# A nanobody against a CBS domain-containing protein from Bacillaceae

Target sequence: MEIKIRDIMTHNVECCEPTASITELAKKMRDSNVGSIPICENGTLQGIVSDRDIVTRCLAENQMDAKASDIMSADIVSGHPDMSAEEAGQLMAEHQIRRLPILENERIAGIVALGDLSIEKDTDEKAGEALSEISKSA

Starting nanobody: QVQLQESGGGLVQPGGSLRLSCAASGSDLRILINGWYRQVPGKERELVATILRDGDTLFADSARGRFTISRGNAKNTVYLQMNNLKPEDTAVYYCWSFEFADNAGVTWGQGTQVTVSS

The two are predicted to dock like this:
Amino acid sequence: MEIKIRDIMTHNVECCEPTASITELAKKMRDSNVGSIPICENGTLQGIVSDRDIVTRCLAENQMDAKASDIMSADIVSGHPDMSAEEAGQLMAEHQIRRLPILENERIAGIVALGDLSIEKDTDEKAGEALSEISKSA
Amino acid sequence: QVQLQESGGGLVQPGGSLRLSCAASGSDLRILINGWYRQVPGKERELVATILRDGDTLFADSARGRFTISRGNAKNTVYLQMNNLKPEDTAVYYCWSFEFADNAGVTWGQGTQVTVSS
Repeated sequence: MEIKIRDIMTHNVECCEPTASITELAKKMRDSNVGSIPICENGTLQGIVSDRDIVTRCLAENQMDAKASDIMSADIVSGHPDMSAEEAGQLMAEHQIRRLPILENERIAGIVALGDLSIEKDTDEKAGEALSEISKSA
Repeated sequence: QVQLQESGGGLVQPGGSLRLSCAASGSDLRILINGWYRQVPGKERELVATILRDGDTLFADSARGRFTISRGNAKNTVYLQMNNLKPEDTAVYYCWSFEFADNAGVTWGQGTQVTVSS
């Protein structure tokens, strides 16, 4: 029986509203020790803001009054609860992400971090390869 | 709260190299976004290089391929290695850390002058 994302994902997802300030986003990333924050409205995932987005869209452009909705990624990469850990790891490696939001019925149901996949014990080489590839890329 | 101290600036001829250092105290650089701005008098500052908490790096187009940024976590220090320097790289270089929100969301060092001239 392969391991399903629903069994290892974090169900209490820390989201910010689309109106969140860059300050609020940065503080949440620091306090939660994460590199990205899902942007949600009424349980519906609207986008993702990463620390890379803050640097490239706020700091580089000297636009510190931007809101989450102004800088969030339009191309949302998400998984579903019935994905295997291997499938999720592959998807995260392909898109160079360390946290994957999980949607069910178009609503956010959880989030999986790349470390969560490693904790479920290496079940095959592909999961280990995905973690290695993300750690190497800049 | 984090405090930053730059060093390593100076005068260098075109094509030369310099390594800037930014020592941090009061906070662990591993939990922050860190980087370097540069400021030419009378112009807007330019974000030159950034190192994210996970070690990923970002560079301005003017610096890509010539500059590298790294973090010495044991020494709580950020480094900017600048190679193949050009006169247009002449500026005051500021280390920065993105930790605090108010009044810019950024903590700055005092700056170190880099001058590239023949």

The site is largely helical. Target Ala26, Ile54, Val55, Leu59 and Ala60 offer a hydrophobic surface, with Asp51, Arg52 and Arg98 supplying charge nearby. Numbering is sequential along each chain, including the nanobody. All structures and binding changes here are computed, and none has been checked experimentally.

## Mutant 1

The nanobody changes threonine 50 to isoleucine and alanine 101 to threonine. Thr50, in CDR2, rests against target Val55, while Ala101, in CDR3, grazes target Thr23 and Lys27.

The mutant is far inferior by the score and has no reliable placement on the target. Isoleucine may crowd Val55, but the two replacements cannot be separated here.

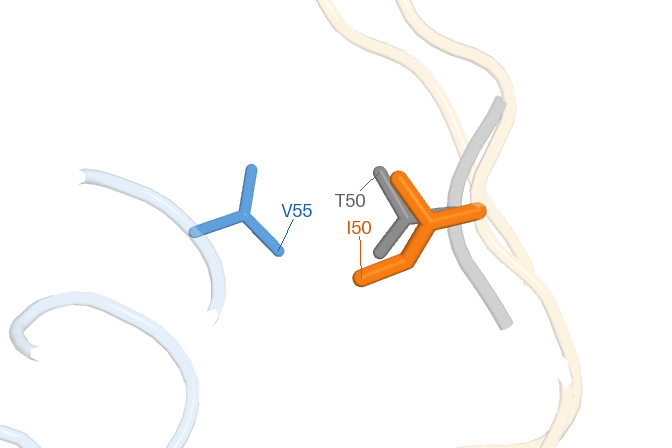
Threonine 50 to isoleucine near target Val55, with the old side chain gray, the new one orange and target residues blue. Only one of the repeated predictions is pictured each time, with dashes for its possible hydrogen bonds; the text counts only contacts that most of the models share.

## Mutant 2

In CDR2, we change leucine 52 to phenylalanine and leucine 58 to methionine. Leu52 lies against target Asp51 and Arg52, and Leu58 against target Arg52 and Val55.

The modelled interface improves, and both replacements are carried forward. Phe52 keeps the old contacts and adds target Val55, while Met58 covers target Val55 and Thr56. Nanobody Trp96 also reaches Val55, and nanobody Asp102 gains a salt bridge to target Arg30. A broad ring and a flexible chain plausibly enclose the valine more fully.

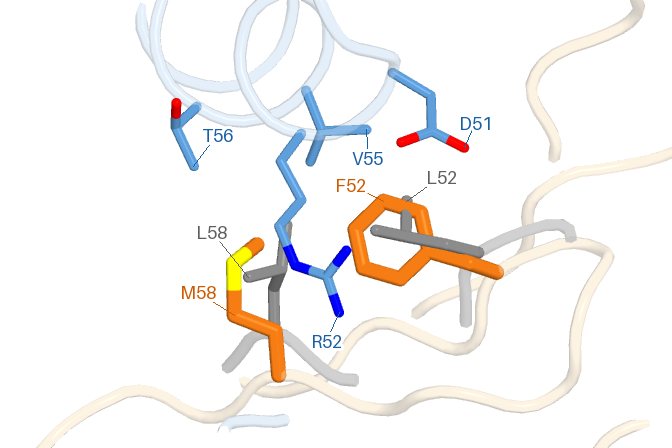
Leucine 52 to phenylalanine and leucine 58 to methionine, with target Asp51, Arg52, Val55 and Thr56.

## Mutant 3

Next come phenylalanine 52 to asparagine and alanine 104 to valine. Phe52 spans target Asp51, Arg52 and Val55; Ala104, in CDR3, brushes target Thr23 and Ala26.

The pair is predicted to diminish binding sharply, and no dependable pose emerges. A small polar amide probably cannot replace the ring's hydrophobic surface, though valine could also be too bulky.

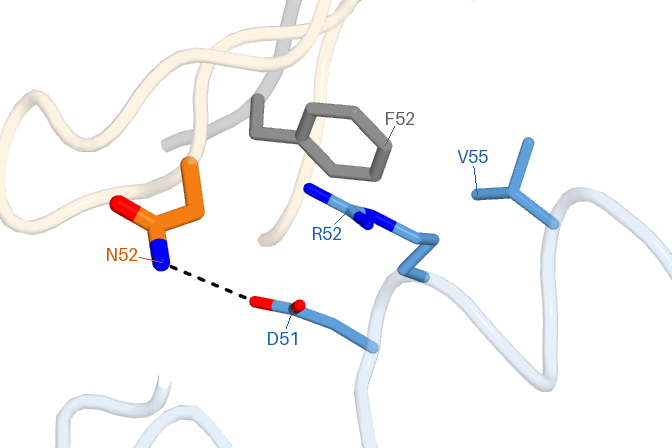
Phenylalanine 52 to asparagine beside target Asp51, Arg52 and Val55.

## Mutant 4

This mutant combines phenylalanine 52 to glutamate with threonine 57 to isoleucine. The ring covers target Asp51, Arg52 and Val55, whereas its CDR2 neighbour Thr57 has no persistent partner.

These changes are expected to hurt badly, leaving the binding geometry uncertain. Glutamate might seem suited to target Arg52, but it would also put negative charge beside target Asp51 and the nonpolar Val55.

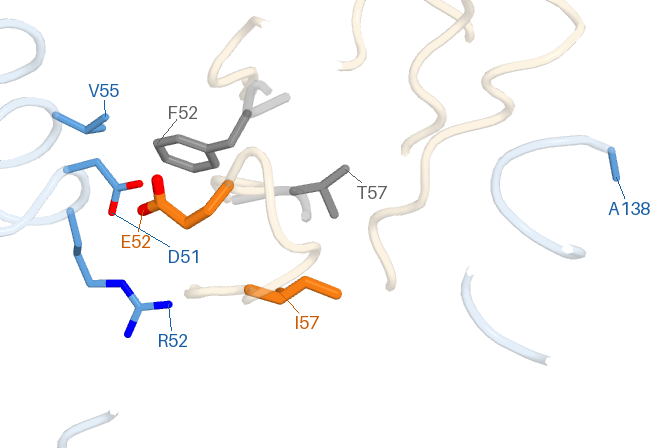
Phenylalanine 52 to glutamate and threonine 57 to isoleucine, with target Asp51, Arg52, Val55 and Ala138.

## Mutant 5

The replacements are isoleucine 31 to asparagine and tryptophan 96 to aspartate. Ile31, in CDR1, makes no lasting target contact; Trp96, in CDR3, leans on target Val55 and Leu59.

The mutant is superior by the score and becomes the best design so far. Asn31 remains unengaged and Asp96 only skims Leu59. Nanobody Phe98 gains target Ile22, but nanobody Leu47 leaves target Ala60, and nanobody Arg53 loses its hydrogen bond to target Asn33. The contacts do not readily explain the gain, although removing the indole may let CDR3 settle differently.

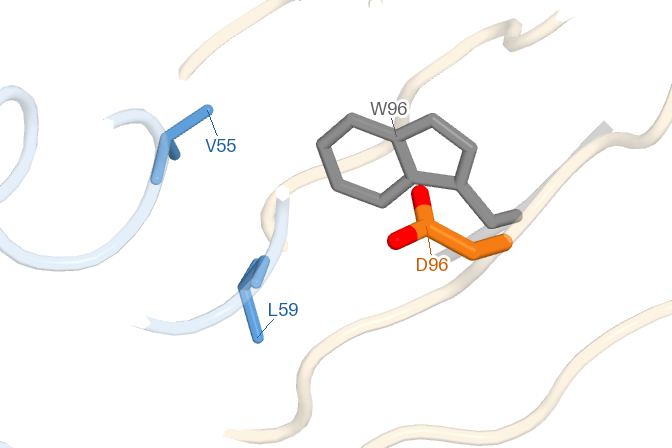
Tryptophan 96 to aspartate near target Val55 and Leu59.

## Mutant 6

Here we change methionine 58 to leucine and valine 106 to isoleucine. Met58 sits on target Val55 and Thr56, and Val106, in CDR3, on target Leu59 and Met64.

The modelled interface deteriorates. Leu58 merely brushes target Arg52 and Thr56. Both Ile106 and nanobody Phe98 lose target Met64, although framework Tyr37 picks up target Leu59. Hydrophobicity is preserved, so side-chain shape is the likelier cause, at either position or both.

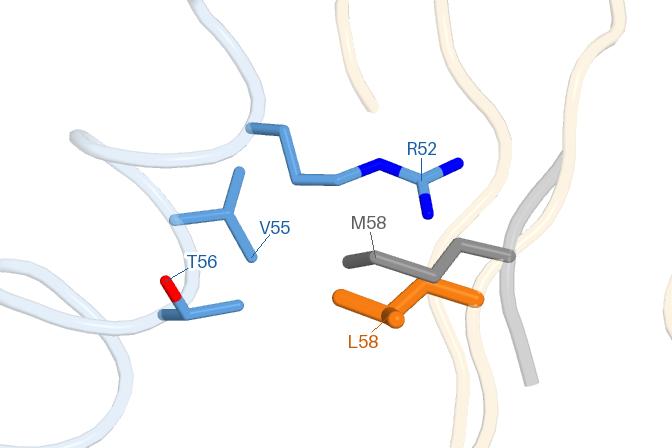
Methionine 58 to leucine, with target Arg52, Val55 and Thr56.

## Mutant 7

Now phenylalanine 52 to glutamate accompanies alanine 104 to tyrosine. Phe52 contacts target Asp51, Arg52 and Val55, and Ala104 fits against target Thr23.

By the score this is greatly inferior, and the nanobody finds no convincing position. Tyrosine may be too large, but all three mutants with a polar residue at nanobody position 52 behave alike, suggesting a need for nonpolar surface there.

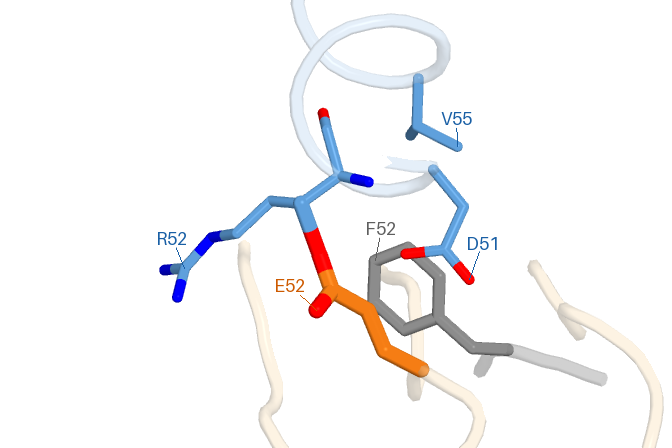
Phenylalanine 52 to glutamate among target Asp51, Arg52 and Val55.

## Mutant 8

We change aspartate 54 to serine in CDR2 and aspartate 102 to leucine in CDR3. The aspartates form salt bridges with target Arg98 and Arg30, respectively.

The combination is predicted to diminish binding. Ser54 holds no steady contact, Leu102 just reaches target Thr23, and nanobody Ala104 loses its fit against that threonine. Neither neutral side chain can balance an arginine's charge, which probably accounts for the cost.

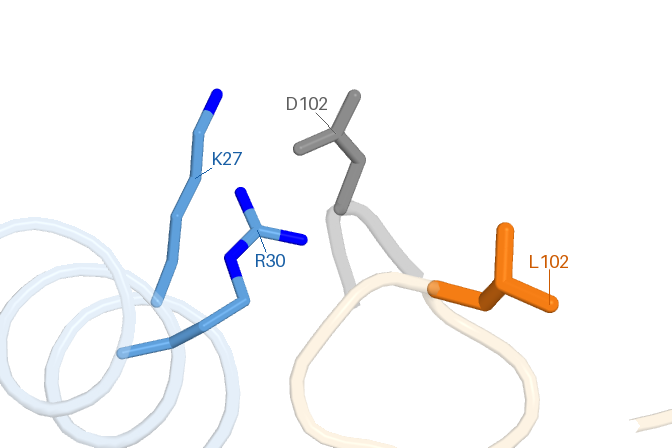
Aspartate 102 to leucine near target Lys27 and Arg30.

## Mutant 9

Within CDR2, the replacements are aspartate 54 to proline and aspartate 56 to serine. Both aspartates pair with target Arg98, and Asp56 also pairs with target Arg52.

The modelled interface deteriorates severely. Pro54 is out of steady contact, Ser56 only grazes target Arg52, and nanobody Arg53 loses its hydrogen bond to the backbone of target Val34. The loop has given up both acidic partners for the arginines, and proline may distort it as well.

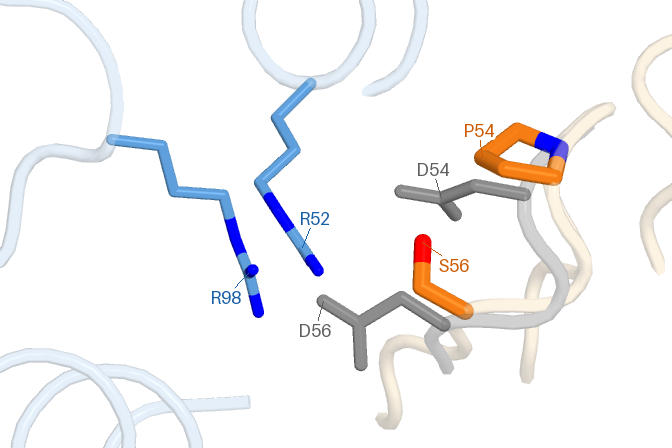
Aspartate 54 to proline and aspartate 56 to serine, with target Arg52 and Arg98.

## Mutant 10

This one takes arginine 53 to lysine and alanine 104 to glycine. Arg53, in CDR2, hydrogen-bonds to the backbone of target Val34, while Ala104 touches target Thr23.

A large drop in binding is predicted. Lys53 sits loosely near target Met29, Arg30, Asn33 and Val34, and Gly104 disengages. Nanobody Ile33 gains target Asp51, but nanobody Tyr37, Phe98 and Asp102 lose target Ala60, Met64 and Arg30, respectively. Charge alone seems insufficient at position 53, since lysine lacks arginine's planar array of hydrogen-bond donors. Glycine may also loosen CDR3.

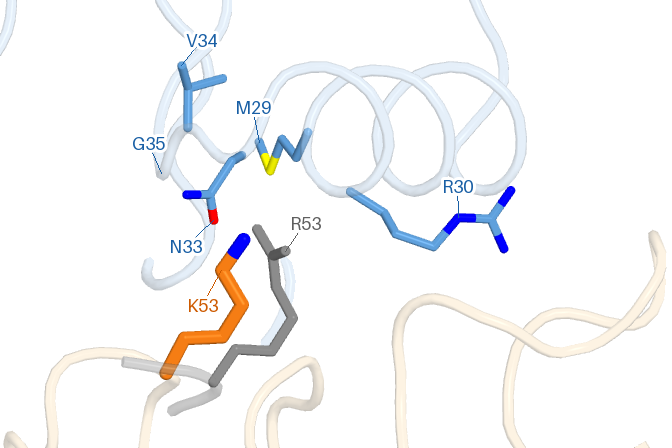
Arginine 53 to lysine beside target Met29, Arg30, Asn33, Val34 and Gly35.

## Mutant 11

We change leucine 32 to serine and alanine 101 to threonine. Leu32, in CDR1, has no regular target partner, and Ala101 lightly touches target Thr23 and Arg30.

The pair is expected to help, and this becomes the best design so far. Both new residues have essentially the old contacts, so the interface offers no clear explanation. Since Thr101 is tolerated here, Ile50 looks the likelier problem in mutant 1.

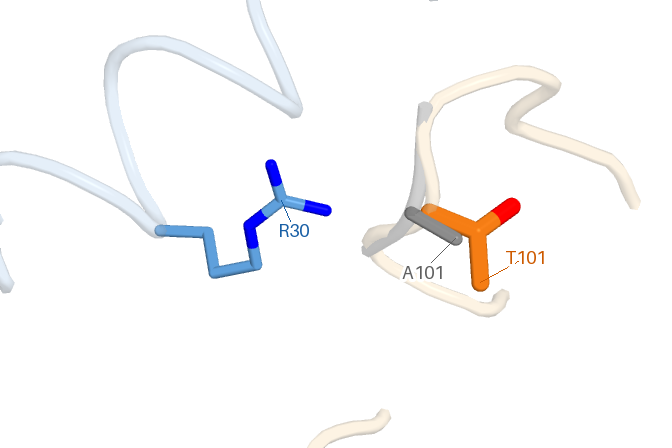
Alanine 101 to threonine near target Arg30.

## Mutant 12

The replacements are arginine 53 to tyrosine and phenylalanine 100 to leucine. Arg53 hydrogen-bonds to the backbones of target Met29 and Val34. Phe100, in CDR3, covers target Ala26, Met29 and Arg30, and its backbone hydrogen-bonds to Arg30.

This mutant is much inferior by the score. Tyr53 makes only glancing contacts, and Leu100 retains just the packing with Ala26 and Arg30. Nanobody Ile33, Asp102 and Val106 lose target Val55, Arg30 and Leu59, respectively. Weakening two neighbouring anchors probably unsettles the wider interface.

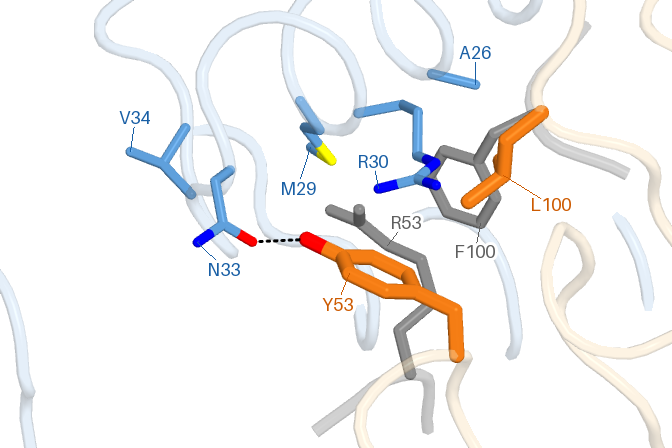
Arginine 53 to tyrosine and phenylalanine 100 to leucine, with target Ala26, Met29, Arg30, Asn33 and Val34.

## Mutant 13

Next are arginine 53 to glutamine and aspartate 96 to serine. Arg53 bonds to the target backbone at Met29 and Val34; Asp96 skims target Leu59.

Together they are expected to hurt. Neither new residue keeps a stable contact. Glutamine can donate hydrogen bonds but is probably too short, and like lysine and tyrosine it does not reproduce arginine's hold.

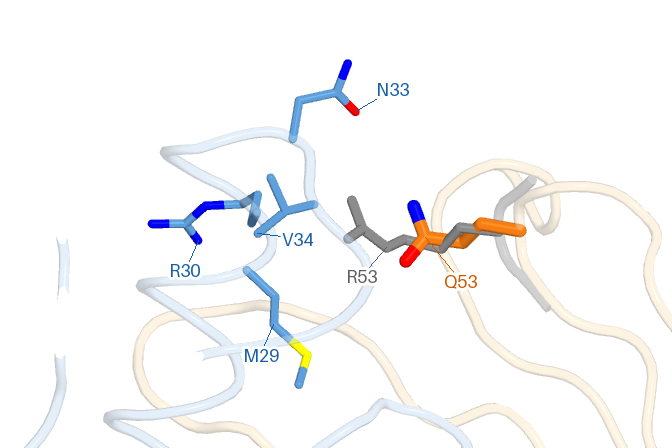
Arginine 53 to glutamine near target Met29, Arg30, Asn33 and Val34.

## Mutant 14

Here isoleucine 33 to valine joins aspartate 54 to proline. Ile33, in CDR1, presses on target Val55, while Asp54 now only brushes target Arg98.

The modelled interface deteriorates. Val33, one carbon smaller, scarcely reaches Val55, and Pro54 has no steady partner. Thinner packing may be responsible, as may the proline. The milder decline hints that losing Asp56 mattered in mutant 9, though the backgrounds differ.

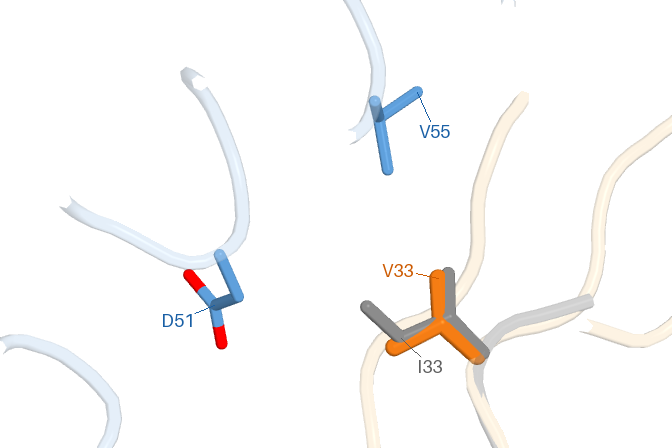
Isoleucine 33 to valine, with target Asp51 and Val55.

## Mutant 15

In CDR3, we change aspartate 96 to arginine and asparagine 103 to arginine. The old residues lightly touch target Leu59 and Thr23, respectively.

The replacements are predicted to diminish binding. Arg96 lies against Leu59 and hydrogen-bonds to its backbone, while Arg103 stays peripheral. Nanobody Leu47 trades target Val55 for Ala60, and nanobody Tyr37 and Phe98 lose target Ala60 and Met64. As with tryptophan, bulk at position 96 may disturb neighbouring packing. Added positive charge may also suit this arginine-bearing site poorly.

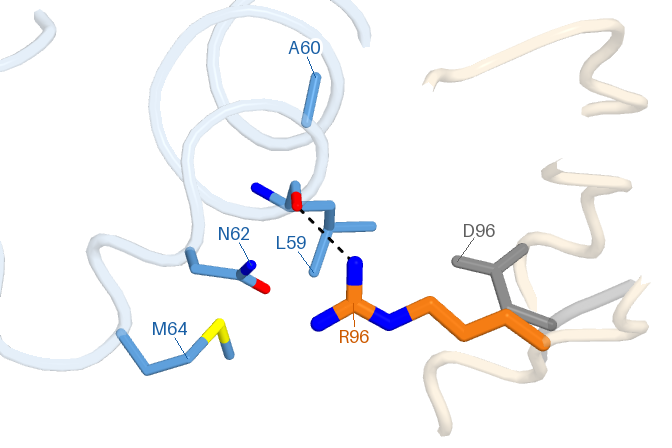
Aspartate 96 to arginine near target Leu59, Ala60, Asn62 and Met64.

## The best design and what the target favors

Mutant 11 is the overall best. It carries Asn31, Ser32, Phe52, Met58, Asp96 and Thr101, has a confidently modelled interface, and is far superior to the start by the score.

Final sequence: QVQLQESGGGLVQPGGSLRLSCAASGSDLRNSINGWYRQVPGKERELVATIFRDGDTMFADSARGRFTISRGNAKNTVYLQMNNLKPEDTAVYYCDSFEFTDNAGVTWGQGTQVTVSS

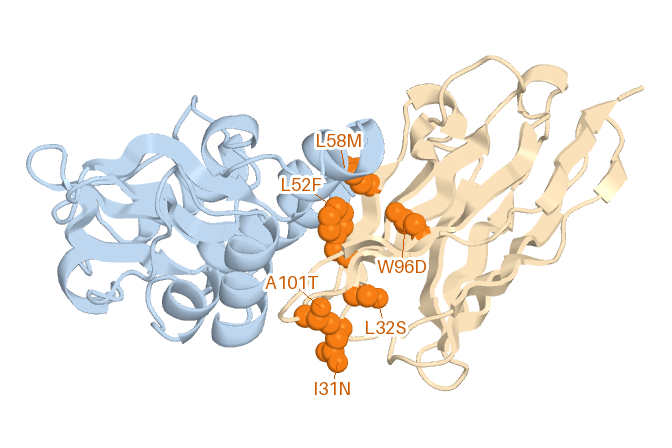
The final complex, with the target pale blue, the nanobody pale orange and side chains that differ from the start as orange spheres.

Because replacements came in pairs, preferences at single positions remain inferences. The predictions favor close packing around target Val55, supplied by nanobody Ile33, Leu47, Thr50, Phe52 and Met58. They also favor two CDR3 rings: Phe98 across target Ile22, Ala26, Ile54, Leu59 and Met64, and Phe100 across target Ala26, Met29 and Arg30. Nanobody Val106 and Tyr37 add cover on target Leu59 and Ala60, and a small Ala104 fits target Thr23.

For polar contacts, the models prefer arginine at nanobody position 53, bonding to the target backbone at Met29 and Val34. They also prefer aspartates facing the target's arginines, with nanobody Asp56 pairing with Arg98, Asp54 nearby, and Asp102 pairing with Arg30. They argue against polar residues at nanobody position 52, replacing Arg53, neutralizing those aspartates, and probably extra bulk at nanobody positions 50, 96 and 104.